Nanobody variants against a ChsH2 zinc ribbon protein

The target is a ChsH2 rubredoxin-like zinc ribbon domain-containing protein from Sulfolobaceae.

Target sequence: MNLNEIIQTYYEYFNKEKLPYIKCTNCGHVFYYPRAICPKCLSKKLLIMESKGEGEIYSETKFVNEKGQVTIVGLIKLEEGFMIYANILTNRLEDVSMNKKVKVKFKEVIKEQKFPFFTTIS

Starting nanobody, numbered sequentially rather than by an antibody scheme: QLQLVESGGGLVQAGGSLRLSCTASGSSGMMGWFRQGPGKEREFVAYIRVFTGSTIYADSVKGRFTISRDNAKNTLYLQMNSLKSEDTAVYYCAASTRIGFMEFTVWGKGTRVTVSS

The two are predicted to dock like this:
Amino acid sequence: MNLNEIIQTYYEYFNKEKLPYIKCTNCGHVFYYPRAICPKCLSKKLLIMESKGEGEIYSETKFVNEKGQVTIVGLIKLEEGFMIYANILTNRLEDVSMNKKVKVKFKEVIKEQKFPFFTTIS
Amino acid sequence: QLQLVESGGGLVQAGGSLRLSCTASGSSGMMGWFRQGPGKEREFVAYIRVFTGSTIYADSVKGRFTISRDNAKNTLYLQMNSLKSEDTAVYYCAASTRIGFMEFTVWGKGTRVTVSS
Repeated sequence: MNLNEIIQTYYEYFNKEKLPYIKCTNCGHVFYYPRAICPKCLSKKLLIMESKGEGEIYSETKFVNEKGQVTIVGLIKLEEGFMIYANILTNRLEDVSMNKKVKVKFKEVIKEQKFPFFTTIS
Repeated sequence: QLQLVESGGGLVQAGGSLRLSCTASGSSGMMGWFRQGPGKEREFVAYIRVFTGSTIYADSVKGRFTISRDNAKNTLYLQMNSLKSEDTAVYYCAASTRIGFMEFTVWGKGTRVTVSS
């Protein structure tokens, strides 16, 4: 599977409300960022996996635009052991902090394409 | 890292045509065009899934605008035909990043299109 096929598979997973990741079957390394070779051992023996979409906030950054709207982007550590940068949705800004538990949610933010977001859970 | 540079904007009479270009400095899985008219919020125009070539259009531009990409030049195009005064806007090229399975997160600075009656 070449890089283009991996990227397309990711977009298809998103539309099915599934969070993909990659496992190297040679060394067991797991990662999110699409690559055609394992970044640890350089093997091409890669398998696309489905994450449960559960993890915790590793770090976050809050942005305020000129209209006063707040957006939150965070580095999320998934239970499967990989990291992802993603938007974090919350009803309350104070609920977003390091180590907070999160779960993936999918939204169609542009016509015919869903993207993963994470929401806090108690 | 990923940079987008638009060009091809200008003044055109209603009913006319214009072709916008956007050169990308790196790869993305999804690229598109958005626009912001005077006093309006930025709105979706079209996007292309880079590796399959499939295209999606806003209803307001279907049949008049065509999005395409030259893979060798890493360049996105928007062919705009049958232009109307309501198409007057700053047009922005956008892409999802390589971690880029968030929504469109990389934006060009825009190119102005003015459609005169």

All structures and binding effects here come from computational predictions of the complex, not from measurements.

The first mutant, Tyr47Trp, is a poorer predicted binder than the starting nanobody. Tyr47 rests against the target's Ile110 and hydrogen bonds to the backbone of its Lys111. Tryptophan is bulkier and lacks the hydroxyl, which may spoil that fit, but the mutant cannot be placed reliably on the target.

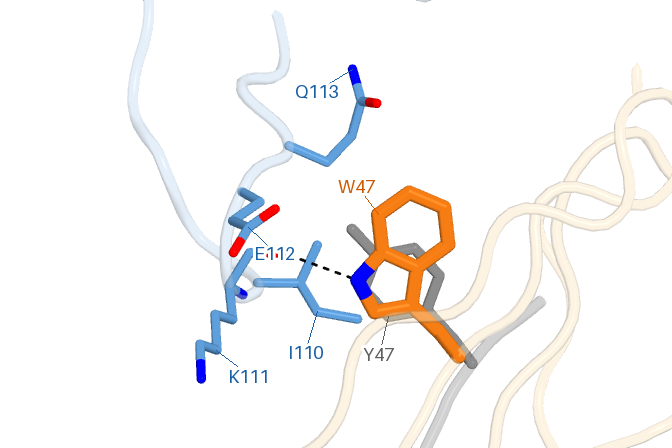
Tyr47Trp, with the old side chain in gray, the new one in orange, and target residues Ile110, Lys111, Glu112 and Gln113 in blue. Dashes in these pictures mark polar contacts in a single prediction; the text goes by what most predictions agree on, which may be fewer bonds.

With Phe104Tyr, computed binding also goes down. The binder's Phe104 is another partner of the target's Ile110, and an added hydroxyl may be unwelcome in that nonpolar contact. The mutant's binding position is too uncertain to check this.

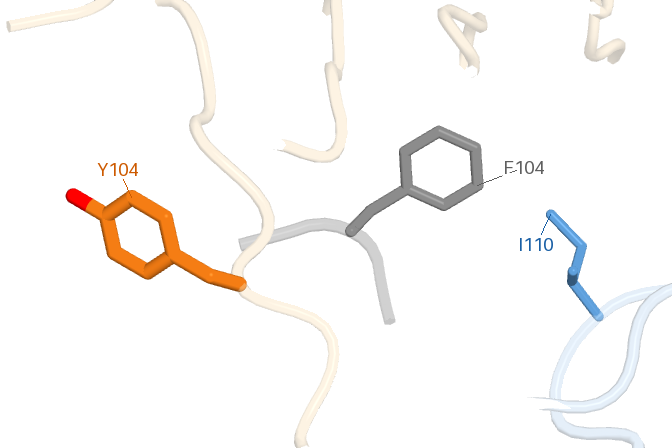
Phe104Tyr laid onto the earlier design's pose, beside target Ile110.

Arg98Leu and Met102Asp together leave predicted binding about the same. Arg98 only grazes the target's Tyr33 and Pro34, whereas leucine settles against its Ile7, Tyr10, Tyr11, Phe14 and Pro34. Meanwhile, Asp102 gives up methionine's packing against target Tyr85 and Ala86. A gain and a loss may be cancelling, and neither mutation is kept.

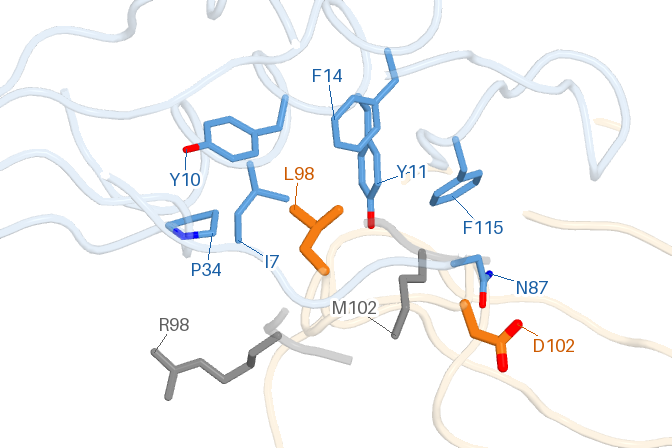
Arg98Leu and Met102Asp with target Ile7, Tyr10, Tyr11, Phe14, Pro34, Asn87 and Phe115.

Tyr47Gln lowers computed binding relative to the start, and yields no dependable model of the complex. Glutamine can hydrogen bond but has no ring to lay against the target's Ile110. Taken with the tryptophan result, this suggests that the site suits tyrosine's particular combination of ring size and hydroxyl.

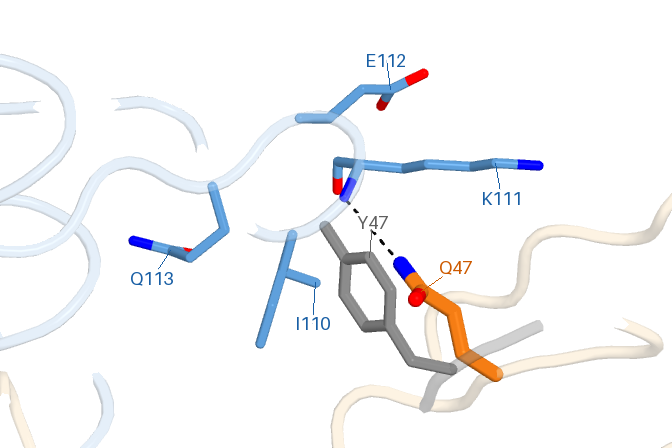
Tyr47Gln beside target Ile110, Lys111, Glu112 and Gln113.

Arg98Val makes little difference to predicted binding. Valine turns a glancing contact with the target's Tyr33 into closer packing, and the binder's Glu103 picks up target Phe115. These additions apparently count for little, and the starting design remains the running best.

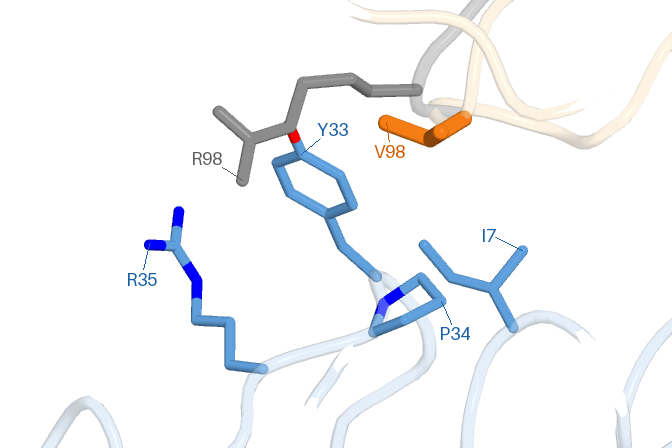
Arg98Val with target Ile7, Tyr33, Pro34 and Arg35.

Combining Glu103Ile with Phe104Tyr gives a poorer predicted binder. The original residues lie against the target's Val109 and Ile110, respectively, while the mutant has no trustworthy placement. Phe104Tyr is already unfavorable alone, so this says little about isoleucine at 103.

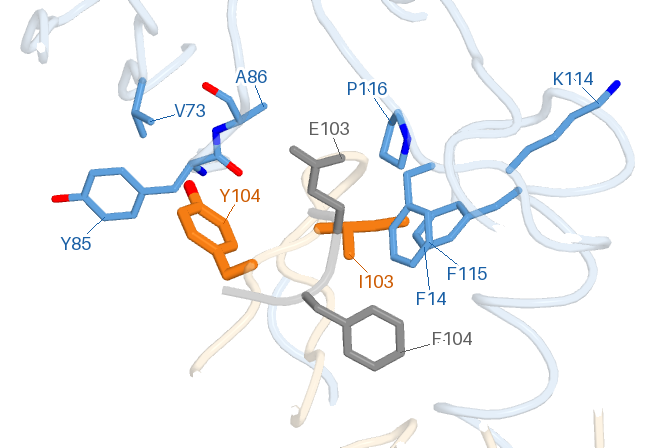
Glu103Ile and Phe104Tyr laid onto the earlier design's pose, with target residues including Phe14, Tyr85 and Phe115.

Gly29Tyr sends computed binding sharply up. Glycine, with no side chain, hardly reaches the target's Tyr11, but tyrosine packs against Ile7 on a target helix. The binder's Ile99 also gains contact with target Tyr32. The ring probably helps by covering hydrophobic surface that glycine leaves open. This mutant becomes the running best.

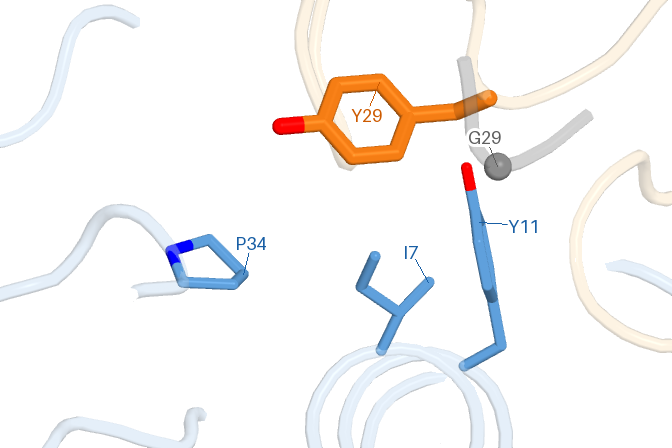
Gly29Tyr near target Ile7, Tyr11 and Pro34.

On that background, Arg49Tyr with Phe104Leu brings computed binding down. Tyr49 retains arginine's hydrogen bond to the target's Gln113 and packs against Gln113 and Tyr11, but loses the bond to the backbone of target Glu112. Leu104 has no stable contact to replace phenylalanine's hold on target Ile110. Either loss could be responsible.

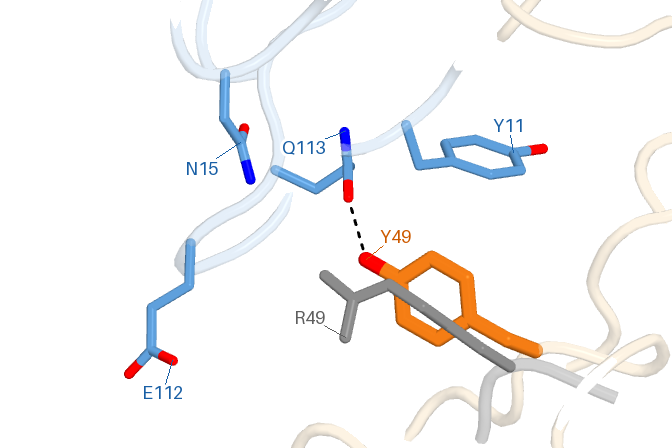
Arg49Tyr with target Tyr11, Asn15, Glu112 and Gln113.

The Gly100Trp mutant is a poorer predicted binder than the running best. Gly100 sits just within reach of the target's Phe14, Tyr32, Phe115 and Pro116. Tryptophan packs against target Tyr32, Tyr33 and Tyr85 and hydrogen bonds to the Tyr85 backbone, while the binder's Ile99 loses Tyr32. Despite its new contacts, so large a ring may strain the binder's loop.

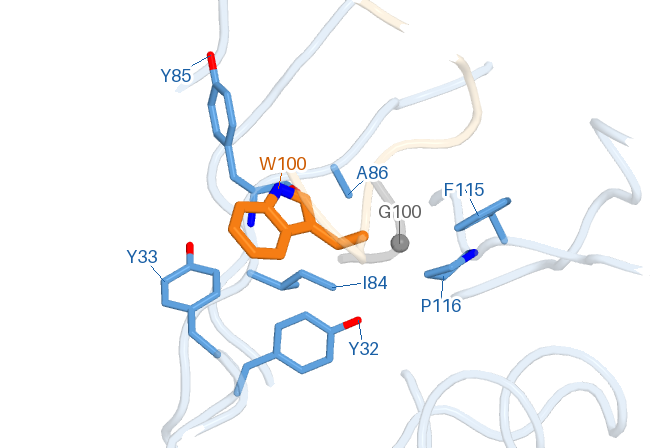
Gly100Trp among target residues including Tyr32, Tyr33 and Tyr85.

With Gly100Asn, predicted binding is essentially unchanged. Asparagine also bonds to the backbone of target Tyr85, and it nestles against the target's Phe14, Tyr32, Ile84 and Pro116, though the binder's Ile99 loses Phe14. The site seems to accept a modest side chain without rewarding it, and glycine stays.

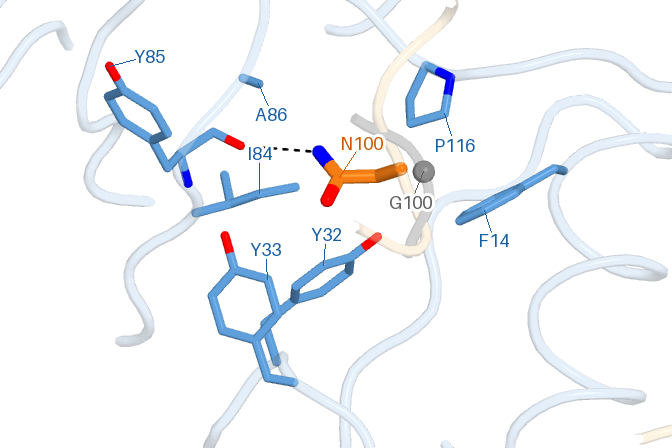
Gly100Asn among target residues including Phe14, Tyr32, Ile84, Tyr85 and Pro116.

Computed binding also holds level for Arg98Trp, which is not kept. In the running best, Arg98 hydrogen bonds to the target's Tyr33 and leans on its Tyr85. Tryptophan retains only the Tyr85 contact. The binder's Met102 gains a backbone hydrogen bond to target Asn87 and some packing, but its Arg49 loses the bond to target Glu112, perhaps an even trade.

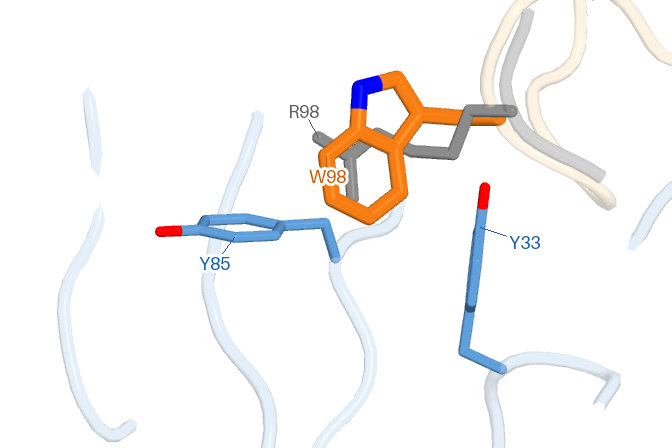
Arg98Trp beside target Tyr33 and Tyr85.

Glu103Pro makes a better predicted binder and joins Tyr29 in the running best. Glutamate here packs only against the target's Phe115, while proline meets Val109, Ile110 and Phe115, all on target strands. Contact with Ile110 is also gained by the binder's Met30 and lost by its Phe44. Proline removes a charge from a hydrophobic patch, and its restricted backbone may steady the loop.

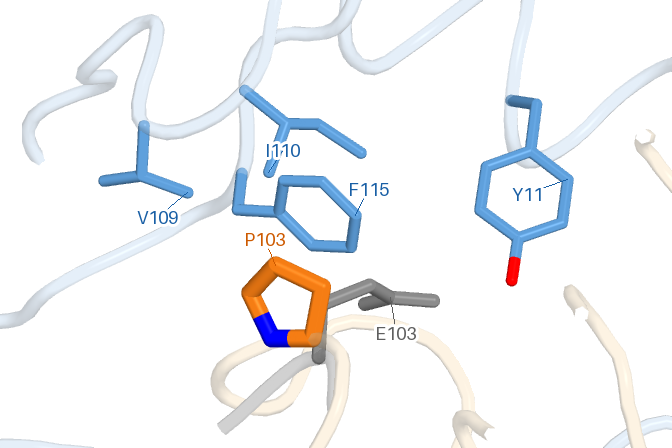
Glu103Pro with target Tyr11, Val109, Ile110 and Phe115.

When Phe51Tyr and Arg98Ile are added together, computed binding goes up, and both are carried forward. Tyr51 lies against the target's Asn4 and Ile7, just as phenylalanine does. Ile98 gives up arginine's packing against target Tyr85 and only brushes Tyr33. Among other shifts, the backbone of the binder's Phe101 gains a hydrogen bond to target Asn87. The direct contacts do not explain the improvement, and neither mutation can be credited alone.

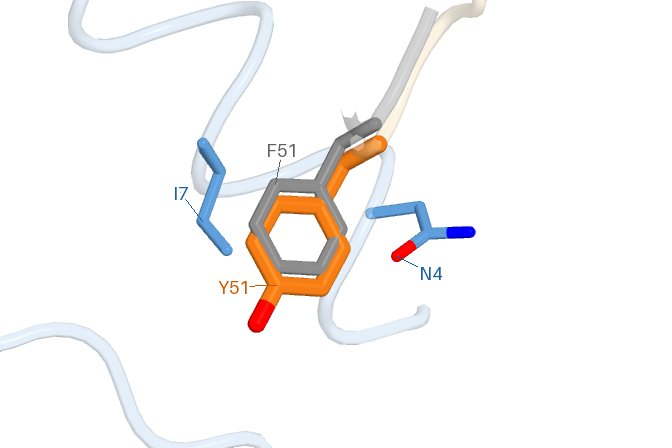
Phe51Tyr beside target Asn4 and Ile7.

Ile99Phe raises computed binding and gives a new running best. Both side chains contact the target's Tyr10, Tyr11 and Pro34, but phenylalanine trades target Tyr32 and Tyr33 for the helical residues Ile7 and Phe14. A broad, flat ring plausibly fills this largely aromatic patch better. The gain comes even though the binder's Phe101 loses its bond to Asn87.

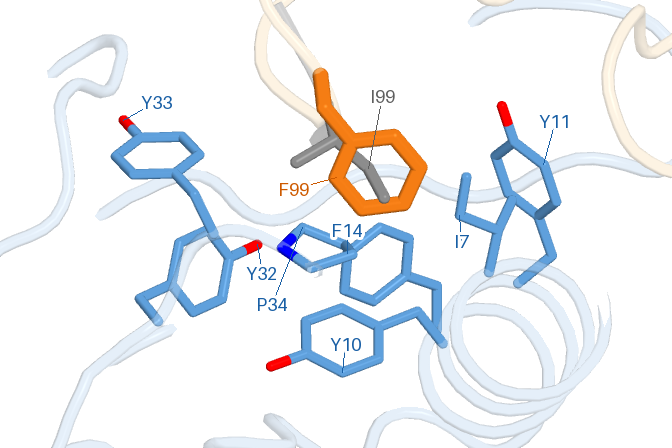
Ile99Phe with target Ile7, Tyr10, Tyr11, Phe14, Tyr32, Tyr33 and Pro34.

Ile56Tyr produces a poorer predicted binder. Isoleucine lies across Lys111 and Glu112 in a target loop, whereas tyrosine contacts only Glu112. The binder's Arg49 also loses its bond to the Glu112 backbone, so the larger ring may disturb how this loop sits against the nanobody.

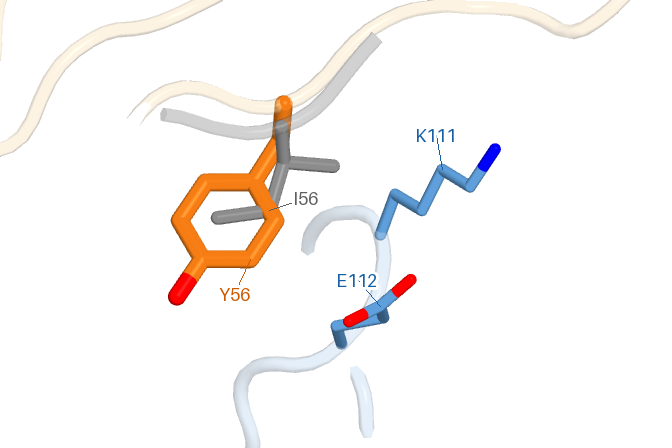
Ile56Tyr beside target Lys111 and Glu112.

Thr97Leu has no appreciable effect on predicted binding, and threonine is retained. Neither side chain makes lasting contact with the target, which probably explains why extra hydrophobic bulk brings nothing here.

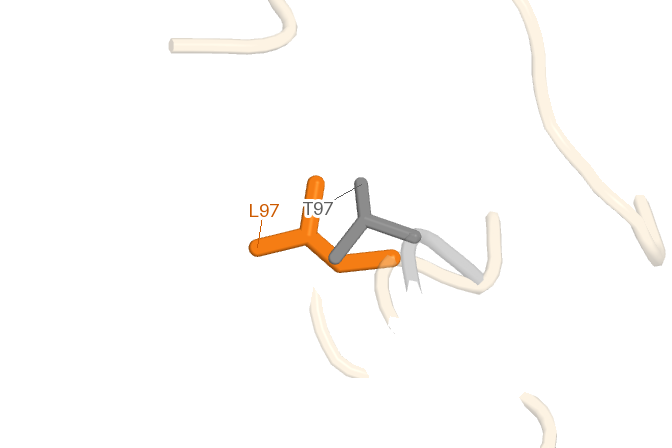
Thr97Leu, with no target residue close enough to be drawn.

Computed binding goes down with Phe99Val. Valine still touches the target's Tyr10, Tyr11, Phe14 and Pro34 but no longer reaches Ile7, and the binder's Met30, Arg49 and Tyr51 each lose some packing. Like isoleucine, this smaller, branched side chain seems unable to fill the space as the ring does.

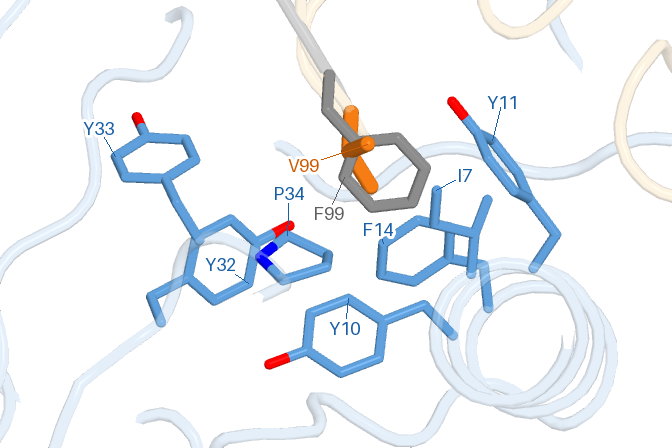
Phe99Val with target Ile7, Tyr10, Tyr11, Phe14, Tyr32, Tyr33 and Pro34.

The Pro103Met mutant is a poorer predicted binder. Methionine meets the same target residues as proline, Val109, Ile110 and Phe115, so the contacts offer no explanation. Since methionine is nonpolar but flexible, proline's advantage may lie in its shape and rigidity more than in its lack of charge.

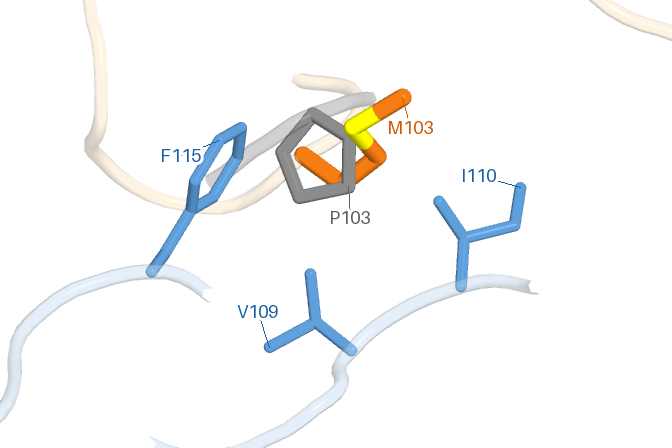
Pro103Met with target Val109, Ile110 and Phe115.

Met30Ala drives computed binding steeply down. Methionine spans the target's helical Tyr11 and its strand residues Gln113 and Phe115, while alanine manages only a faint touch on Tyr11. The binder's Tyr47 and Arg49 also lose their hydrogen bonds to the target backbone. The long side chain appears to support the neighboring interface as well as making its own contacts.

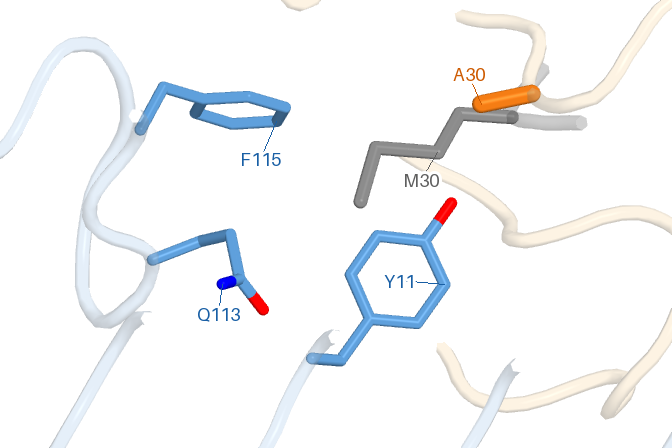
Met30Ala with target Tyr11, Gln113 and Phe115.

The best design overall carries Gly29Tyr, Phe51Tyr, Arg98Ile, Ile99Phe and Glu103Pro. It is a far better predicted binder than the start, with a confidently modelled interface.

Its sequence is: QLQLVESGGGLVQAGGSLRLSCTASGSSYMMGWFRQGPGKEREFVAYIRVYTGSTIYADSVKGRFTISRDNAKNTLYLQMNSLKSEDTAVYYCAASTIFGFMPFTVWGKGTRVTVSS

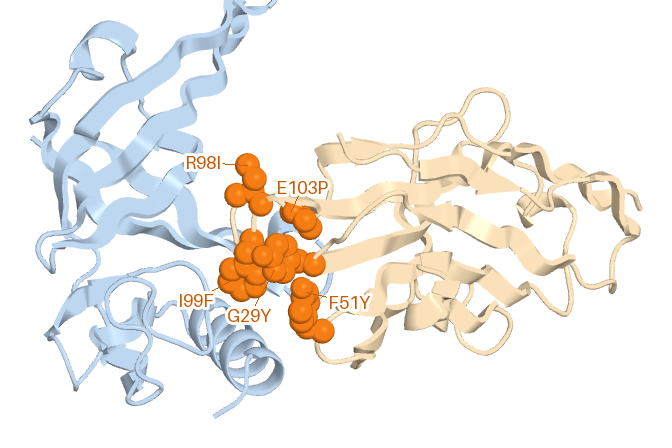
The whole final complex, with the target in pale blue, the binder in pale orange and side chains that differ from the start as orange spheres.

Against this target, the predictions favor substantial hydrophobic side chains over the helical patch around Ile7, Tyr11 and Phe14. The binder supplies them with tyrosine at 29, phenylalanine at 99 and a long methionine at 30 that reaches across to the target's strands. On those strands, target Val109, Ile110 and Phe115 suit a compact proline at binder position 103, with phenylalanine at 104 against Ile110.

Around the target's Lys111 and Glu112, the favored designs combine close packing with polar contacts. They keep the binder's Tyr47 and Arg49 for hydrogen bonds to the target backbone and Ile56 for packing. The binder's Asp59 forms a salt bridge with Lys111, although no mutant tests it. Elsewhere, its Tyr51 and Ile98 are supported only as a pair, and positions 97 and 98 look tolerant.

The predictions argue against shrinking binder residues 30 or 99, replacing Tyr47 or Pro103, adding a hydroxyl at 104, or putting a large ring at 56 or 100, even one that makes new contacts.